# Mutating an antibody Fv against an ASCH domain-containing protein

Target, the ASCH domain-containing protein from *Fumia xinanensis*: MKTIEMHLLPAPFEQIKSGKKQIEIRLYDEKRRKICVGDTIVFSKLPHKTEQLTTVVTDLSCFPTFRMLLEAFPAEQFGFENVTMEEMLEEIYEIYPCERERQWGVLSIHLKCE

Starting Fv, with heavy chain (HC) and light chain (LC) each numbered sequentially: VH: EVQLVESGGGLVKPGGSLKLSCTASGFTFSRYHMSWVRQTPEKRLEWVAFISKRGDITYYPDTVKGRFTISRDNAENTLYLQMSSLKSEDTAIYYCARSGKRPFAYWGLGTTLTVSS VL: DIQMTQSPSSLSASLGGRVTITCKASQDIDGFLAWYQHKPGKGPRLLIHYTDLLQPGIPSRFSGSGSGRDYSFSISNLEPEDVATYYCLQYELLYSFGAGTKLELK

This is the structural model for those sequences.
């Protein structure tokens, strides 16, 4: 089992820390294809990275698109509340280009705080 | 056509203050994060301020933190940079830039600040 | 903060030639790297975002590559309009520009 370092914006960071959010979403690039169930992910809180959060990967699922991923699980598990599917996708596409979604697909990473 | 037009630059003495404006058109201003980026006389580009699309989150590098304040008026499609305690090192061309999934895809032509005694 | 080390600081090349510029980040930036062209009297022009994705209207003779901390930018078939200063930008953690590379034609 290996340790992987990743980053989170303040809101999703606090949501994972509190247990409100259990699923993190990423592009399924070469780095993410190496993640296994049981691996440790250490998240640093952006922008200062003075705070860290240790989590364990409990499950992984791949999807061709972010829409399909968001449809597969309750919105609350991603940390979204009172938002439409289109609003969720708008926020995700502010970070990830749709070209990369088409190229690599997407990954749900199910997490438990240690 | 996306346009960003900066104004308010000028000559200021050290310790002085100045407020820059940037008027946006050709896109829905309130749906985009915005930044100020400056080019120094040495031709370096430096990001100096970020503001979220709703105006509730701001970030600054340590070089300007506490001296610069970014703000926006979404009803007027205008971005602002209030600068105080100006130093000679703040001399630069200041650009308004649209932040988003393509970082700084649109820039203005810039407005020049000169800080000189 | 993430420091970007851009090299070379300047270069000179012939029309029709090829040049390569590199940027190294002080830490993994996960592909969140862009390349800009800047000419005097104009605002910077975004050429490439997310490592290798060309902006609409940018010629395919511009290209990008890299991963992790190490990124490259190339211009092939150099043309006179390519005389400019080029900058990388990391946008994984706030924003940091490389110091720039001034390109001149022989």
């Amino acid at each position: 089992m290996k340790t992987i370092e990743m980053h989170l914006l303040p809101a999703p960071f606090e949501q994972i820390k509190s247990g409100k959010k259990q699923i993190e979403i990423r592009l399924y690039d070469e780095k993410r294809r190496k993640i296994c169930v049981g691996d440790t992910i250490v998240f640093s809180k952006l922008p200062h990275k003075t705070e860290q959060l240790t989590t364990v990967v409990t499950d992984l699922s791949c999807f061709p698109t972010f829409r399909m991923l968001l449809e597969a699980f309750p919105a609350e598990q991603f940390g979204f509340e009172n938002v439409t599917m289109e609003e969720m996708l708008e926020e995700i596409y502010e970070i990830y280009p749709c070209e990369r979604e088409r190229q690599w697909g997407v990954l749900s990473i199910h997490l438990k705080c240690e | 056509e996306v346009q960003l037009v900066e104004s308010g630059g000028g000559l200021v003495k050290p310790g002085g203050s100045l407020k820059l404006s940037c008027t946006a058109s050709g896109f829905t201003f309130s749906r985009y994060h915005m930044s100020w980026v400056r080019q120094t006389p040495e031709k370096r580009l430096e990001w100096v301020a970020f503001i979220s699309k709703r105006g509730d989150i701001t970030y600054y590098p340590d070089t300007v933190k506490g001296r610069f304040t970014i703000s926006r008026d979404n009803a007027e499609n205008t971005l602002y940079l209030q600068m105080s305690s100006l130093k000679s090192e703040d001399t630069a061309i200041y650009y308004c830039a649209r932040s988003g999934k393509r970082p700084f895809a649109y820039w203005g032509l810039g407005t020049t600040l000169t800080v000189s005694s | 903060d993430i420091q970007m080390t851009q090299s070379p600081s300047s270069l000179s090349a012939s029309l029709g030639g090829r040049v390569t510029i590199t940027c190294k980040a002080s830490q993994d930036i996960d592909g969140f790297l862009a390349w800009y062209q800047h000419k005097p009297g104009k605002g910077p022009r975004l050429l490439i975002h997310y490592t290798d994705l060309l902006q609409p209207g940018i010629p395919s003779r511009f290209s990008g590559s890299g991963s992790g901390r190490d990124y490259s930018f190339s211009i092939s078939n150099l043309e006179p309009e390519d005389v400019a200063t080029y900058y990388c930008l990391q946008y994984e953690l706030l924003y940091s520009f490389g110091a720039g590379t001034k390109l001149e034609l022989k």

All structures and binding effects here are computed rather than measured, so they may be mistaken.

## Step 1: LC Gln27 to Trp, LC Asp52 to Ser

LC Gln27 in CDR-L1 hydrogen-bonds to target Lys49, and LC Asp52 in CDR-L2 forms a salt bridge with target Arg100. What happens when they become tryptophan and serine?

Result: Predicted affinity rises, making this the incumbent, the best design so far. LC Trp27 lies against target His7 and Lys49, and LC Ser52 hydrogen-bonds to Arg100, though LC Leu94 loses contact with target Pro47. The broad ring may add useful packing, but neither mutation is tested alone.

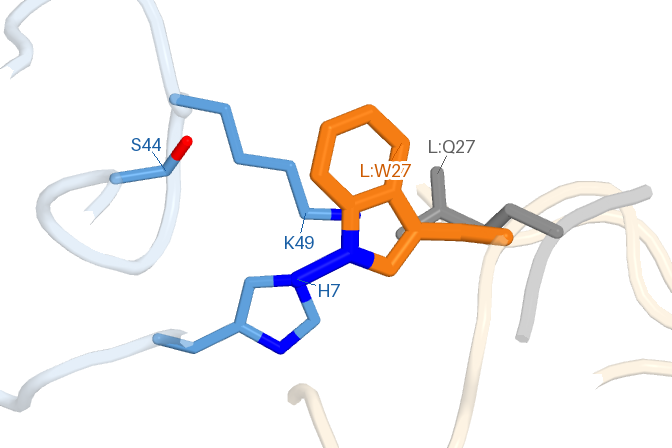
LC Gln27 (gray) to Trp (orange), with target His7, Ser44 and Lys49 in blue. Here and below, any dashes link polar atoms that lie close in one sampled model; the text counts only contacts that most of the models share.

## Step 2: LC Gly31 to Tyr

LC Gly31 in CDR-L1 has no lasting contact with the target. What does a tyrosine do here?

Result: The mutation is predicted to be helpful and is kept. The ring reaches target Asp29 and Trp104. This packing apparently outweighs the loss of polar links to target Glu90, Glu94 and Arg100 elsewhere.

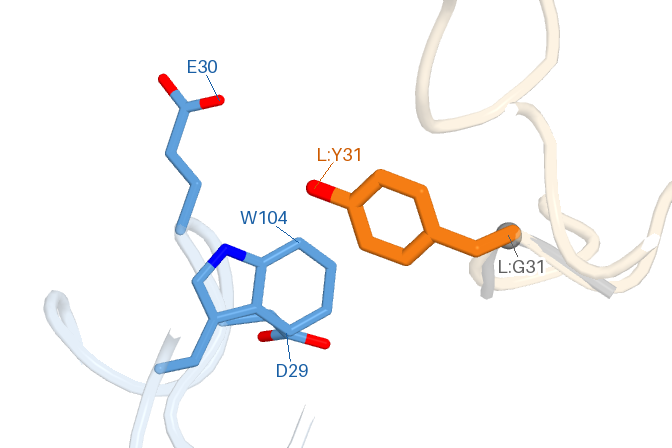
LC Gly31 to Tyr, with target Asp29, Glu30 and Trp104.

## Step 3: HC Arg31 to Lys

HC Arg31 in CDR-H1 forms a salt bridge with target Glu90. Can lysine stand in?

Result: The swap is predicted to be harmless, and the incumbent stays. Lysine gives up the bridge and only grazes target Glu94, suggesting that this pairing contributes little.

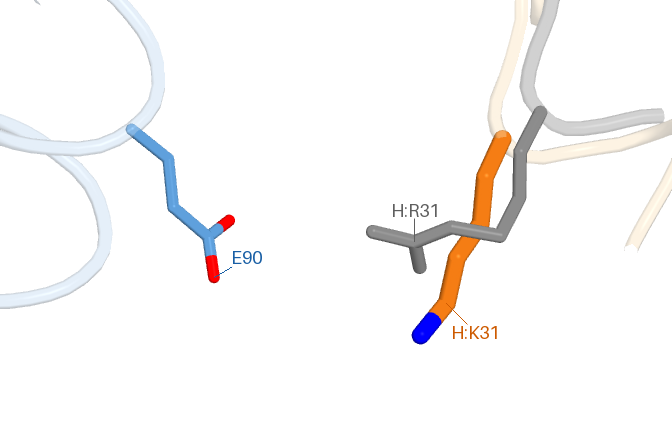
HC Arg31 to Lys, with target Glu90.

## Step 4: LC Asp28 to Tyr

LC Asp28 in CDR-L1 makes a salt bridge to target Lys31. How does tyrosine compare?

Result: Predicted affinity falls sharply, and the mutation is dropped. Tyrosine scarcely reaches Lys31, so the charge pair is probably lost with little packing in return.

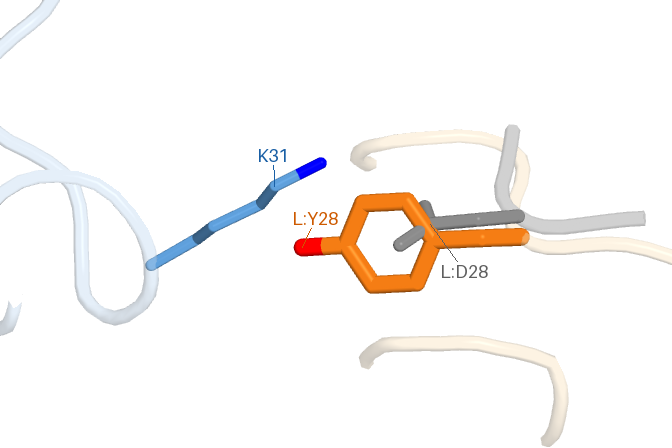
LC Asp28 to Tyr, with target Lys31.

## Step 5: LC Leu93 to Val

LC Leu93 in CDR-L3 rests against target Leu46, Pro47 and Lys49. What follows from shortening it to valine?

Result: Predicted affinity rises, and valine joins the incumbent. It still touches Leu46 and Pro47 but leaves Lys49. These contacts alone do not explain the gain.

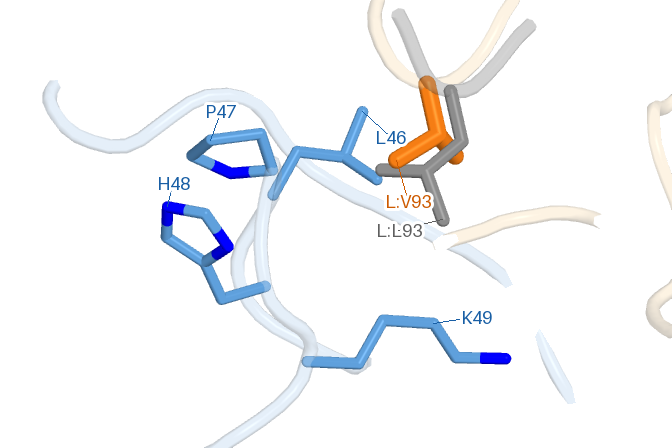
LC Leu93 to Val, with target Leu46, Pro47 and Lys49.

## Step 6: LC Leu53 to Ile

LC Leu53 in CDR-L2 sits against target Pro97, Glu99 and Arg100. Does isoleucine's different branching matter?

Result: Predicted affinity holds level, so leucine stays. Isoleucine meets the same residues and seems to fill the space equally well.

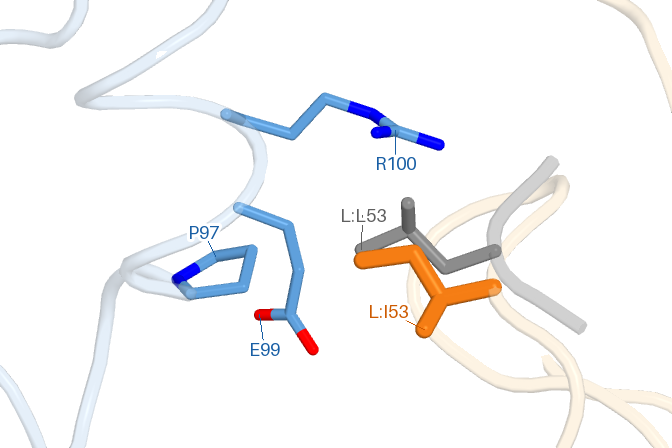
LC Leu53 to Ile, with target Pro97, Glu99 and Arg100.

## Step 7: HC Lys101 to Ser

HC Lys101 in CDR-H3 only brushes target Tyr93 and Glu94. What does a small serine change?

Result: It is predicted to be harmless but is not adopted. Serine nestles against Glu94 and forms hydrogen bonds with the backbone of both target residues, while HC Arg31 bridges to target Glu90. Such polar bonds may merely replace bonds to water.

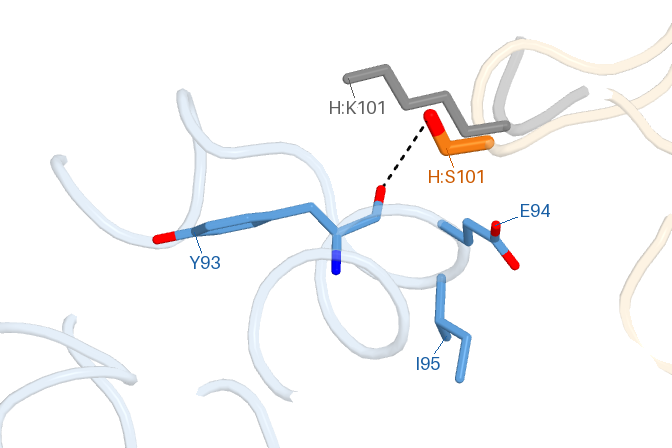
HC Lys101 to Ser, with target Tyr93, Glu94 and Ile95.

## Step 8: HC Lys101 to Ser, LC Leu53 to Ile, LC Tyr95 to His

The previous two mutations return, beside target Glu94 and Pro97 respectively. What if LC Tyr95 in CDR-L3, which has no stable target contact, also becomes histidine?

Result: The trio is predicted to be helpful and is carried forward. HC Ser101 touches Glu94, LC Ile53 keeps leucine's partners, and LC His95 makes no lasting contact. Histidine might act indirectly, or the mutations might cooperate; the contacts cannot say.

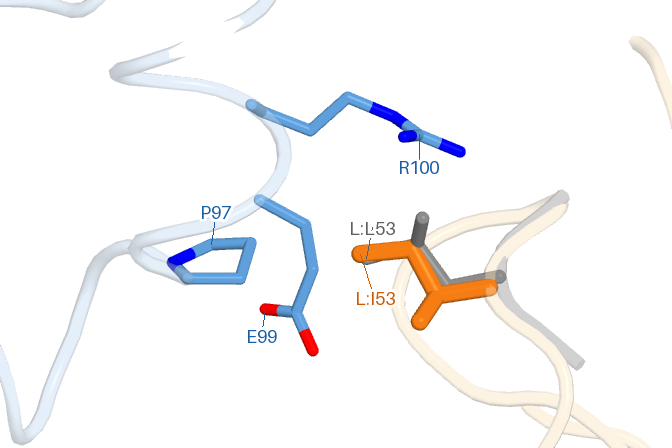
LC Leu53 to Ile, beside target Pro97, Glu99 and Arg100.

## Step 9: LC Asp28 to Leu, LC Phe32 to Leu, LC Val93 to Phe

LC Asp28 pairs with target Lys31, LC Phe32 in CDR-L1 covers target Ile95 and Tyr96, and LC Val93 meets target Leu46 and Pro47. How do two leucines and a phenylalanine fare?

Result: Predicted affinity falls steeply, and the incumbent stands. LC Phe93 additionally reaches target Leu9 and Pro10, but LC Leu28 trades the salt bridge for a backbone hydrogen bond to target His7. LC Leu32 loses target Tyr96, and LC Tyr31 leaves target Trp104. The losses likely dominate.

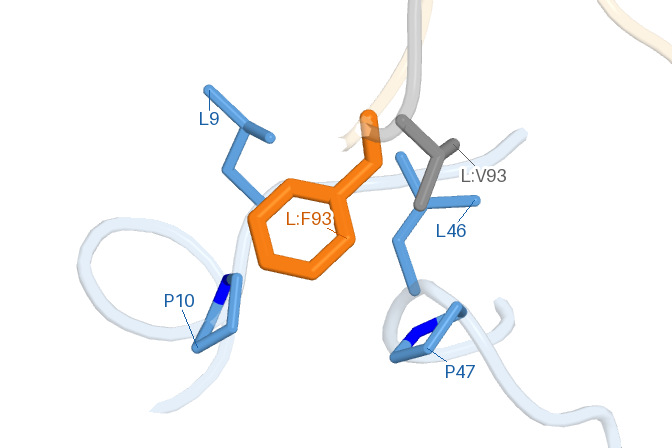
LC Val93 to Phe, with the old binder overlaid on the new pose near target Leu9, Pro10, Leu46 and Pro47.

## Step 10: LC Asp28 to Asn

Asparagine has nearly the shape of LC Asp28, without the charge. Will it serve opposite target Lys31?

Result: The mutation is predicted to be harmful and is discarded. Asparagine only skims target His7 and Lys31, and HC Tyr59 leaves target Pro47. Charge appears to matter here.

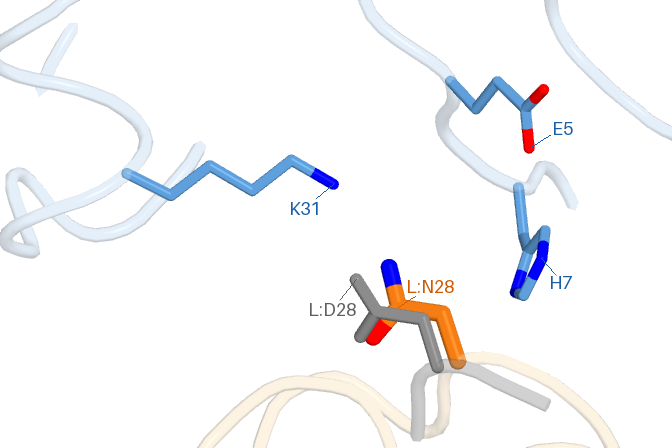
LC Asp28 to Asn, with target Glu5, His7 and Lys31.

## Step 11: LC Tyr50 to Ile

LC Tyr50 in CDR-L2 lies among target Leu27, Pro97, Arg100 and Trp104. What if isoleucine replaces it?

Result: Predicted affinity falls a long way, so tyrosine stays. Isoleucine retains Pro97 and Arg100, adding a backbone hydrogen bond to the latter, but misses Leu27 and Trp104. Spanning this patch probably takes a ring.

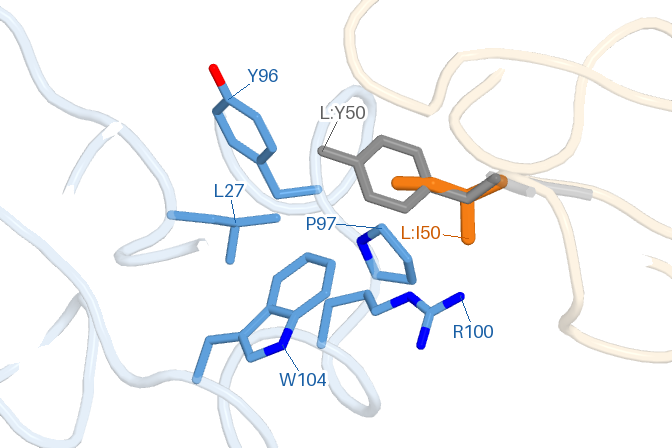
LC Tyr50 to Ile, with target Leu27, Pro97, Arg100 and Trp104.

## Step 12: LC Tyr50 to Phe, LC Val93 to Trp, LC Leu94 to Gly

LC Tyr50 spans that same patch, while LC Val93 and Leu94 in CDR-L3 both touch target Pro47. What do phenylalanine, tryptophan and glycine bring?

Result: Together they are predicted to be harmless, leaving the incumbent unchanged. LC Phe50 keeps target Leu27 but loses Trp104, LC Gly94 lets go of the target, and LC Trp93 extends to target Leu9 and Pro10. Gains and losses may cancel.

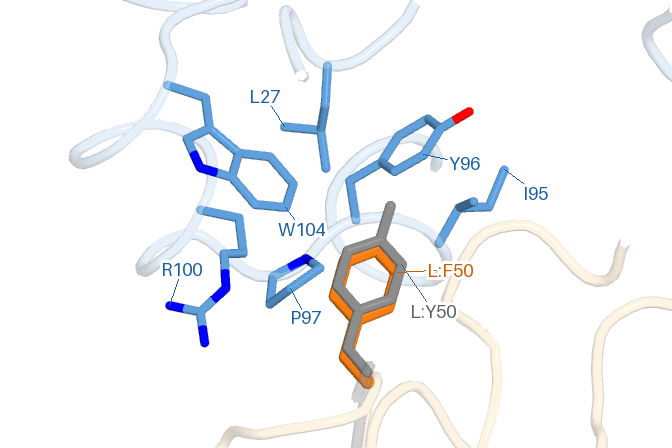
LC Tyr50 to Phe, with target Leu27, Pro97, Arg100 and Trp104.

## Step 13: LC Trp27 to Gln, LC Tyr31 to Asn, LC Ile53 to Leu

LC Trp27 contacts target His7 and Lys49, LC Tyr31 covers target Asp29 and Trp104, and LC Ile53 adjoins target Pro97. How do two amides and a leucine compare?

Result: Predicted affinity falls, and none is kept. LC Gln27 hydrogen-bonds to Lys49, LC Asn31 hardly reaches Asp29, and LC Leu53 preserves isoleucine's contacts. Lost aromatic packing is the likely cause.

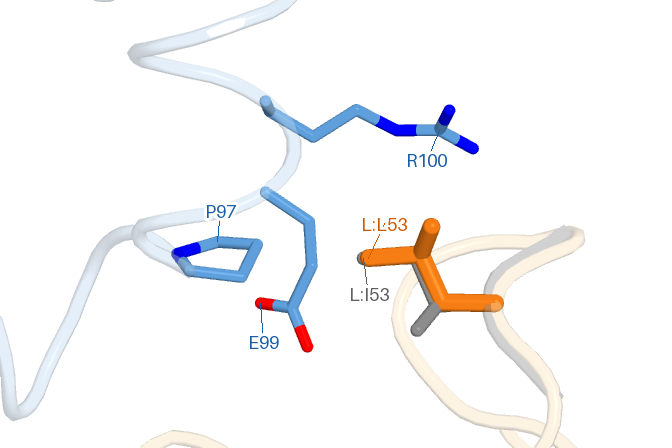
LC Ile53 to Leu, with target Pro97, Glu99 and Arg100.

## Step 14: HC Ser101 to Lys, LC Phe32 to Met, LC Tyr50 to Phe

HC Ser101 touches target Glu94, LC Phe32 covers target Ile95 and Tyr96, and LC Tyr50 fills the patch around target Leu27. What happens with lysine, methionine and phenylalanine?

Result: This set is predicted to be harmful and is left behind. HC Lys101 lies along target Tyr93 and Glu94, and LC Phe50 keeps tyrosine's partners, but LC Met32 makes only glancing contact. That looser fit may be responsible, though it is not isolated.

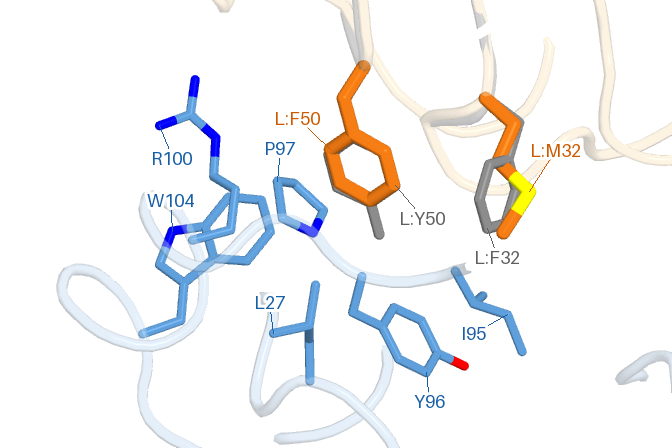
LC Tyr50 to Phe and LC Phe32 to Met, with target Leu27, Ile95, Tyr96 and Trp104.

## Step 15: HC Ser101 to Asp, LC Tyr31 to His, LC Tyr50 to Ile

HC Ser101 sits by target Glu94, and LC Tyr31 and Tyr50 share target Trp104. What comes of aspartate, histidine and isoleucine?

Result: The combination is predicted to be very harmful, and the incumbent remains. No reliable bound arrangement emerges, so contacts cannot be read. LC Ile50 was already costly alone, and HC Asp101 might repel Glu94.

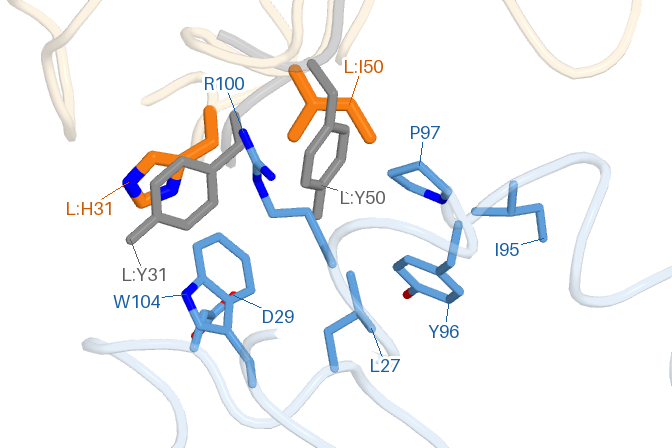
LC Tyr50 to Ile and LC Tyr31 to His, overlaid on the earlier design's pose near target Leu27, Asp29 and Trp104.

## Step 16: LC Asp28 to Glu, LC Ser52 to Asn, LC Ile53 to Leu

LC Asp28 pairs with target Lys31, LC Ser52 hydrogen-bonds to target Arg100, and LC Ile53 meets target Pro97, Glu99 and Arg100. Do three conservative mutations make a difference?

Result: Predicted affinity falls, so they are dropped. Each new residue keeps its predecessor's contacts, while HC Tyr59 leaves target Pro47 and HC His33 gains a hydrogen bond to target Glu94. The contacts offer no clear explanation.

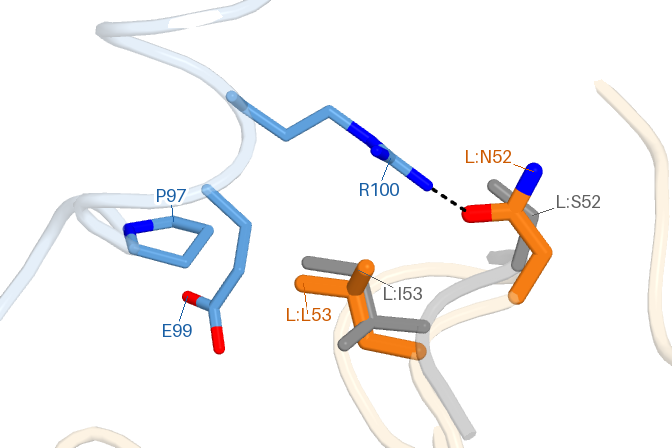
LC Ile53 to Leu and LC Ser52 to Asn, with target Pro97, Glu99 and Arg100.

## The final design

The best design is the incumbent from step 8, with predicted affinity far above the start and a confidently modelled interface. It carries HC Ser101 and LC Trp27, Tyr31, Ser52, Ile53, Val93 and His95.

Final sequence: VH: EVQLVESGGGLVKPGGSLKLSCTASGFTFSRYHMSWVRQTPEKRLEWVAFISKRGDITYYPDTVKGRFTISRDNAENTLYLQMSSLKSEDTAIYYCARSGSRPFAYWGLGTTLTVSS VL: DIQMTQSPSSLSASLGGRVTITCKASWDIDYFLAWYQHKPGKGPRLLIHYTSILQPGIPSRFSGSGSGRDYSFSISNLEPEDVATYYCLQYEVLHSFGAGTKLELK

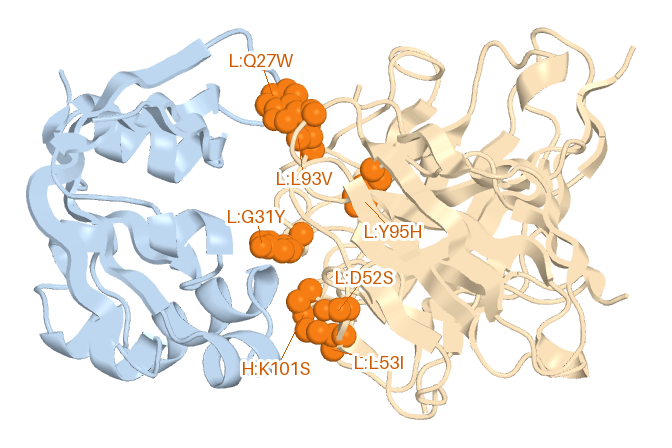
The final complex, with the target pale blue, the binder pale orange and mutated side chains as orange spheres.

## What this target wants

The predictions favor an interface carried mainly by light-chain aromatics: LC Trp27 against target His7 and Lys49, LC Phe32 over target Ile95 and Tyr96, and LC Tyr31 and Tyr50 around target Trp104. They also favor LC Asp28 opposite target Lys31. The neighboring bridge from LC Asp30 to target Arg32 is untested.

Valine is preferred to leucine at LC position 93, although tryptophan is tolerated in combination. There is latitude for leucine or isoleucine at LC position 53, and for lysine or serine at HC position 101.

To preserve predicted affinity, avoid neutralizing LC Asp28 or removing the ring at LC position 50. Replacing the CDR-L1 aromatics also looks unfavorable, though that evidence comes from combined mutations.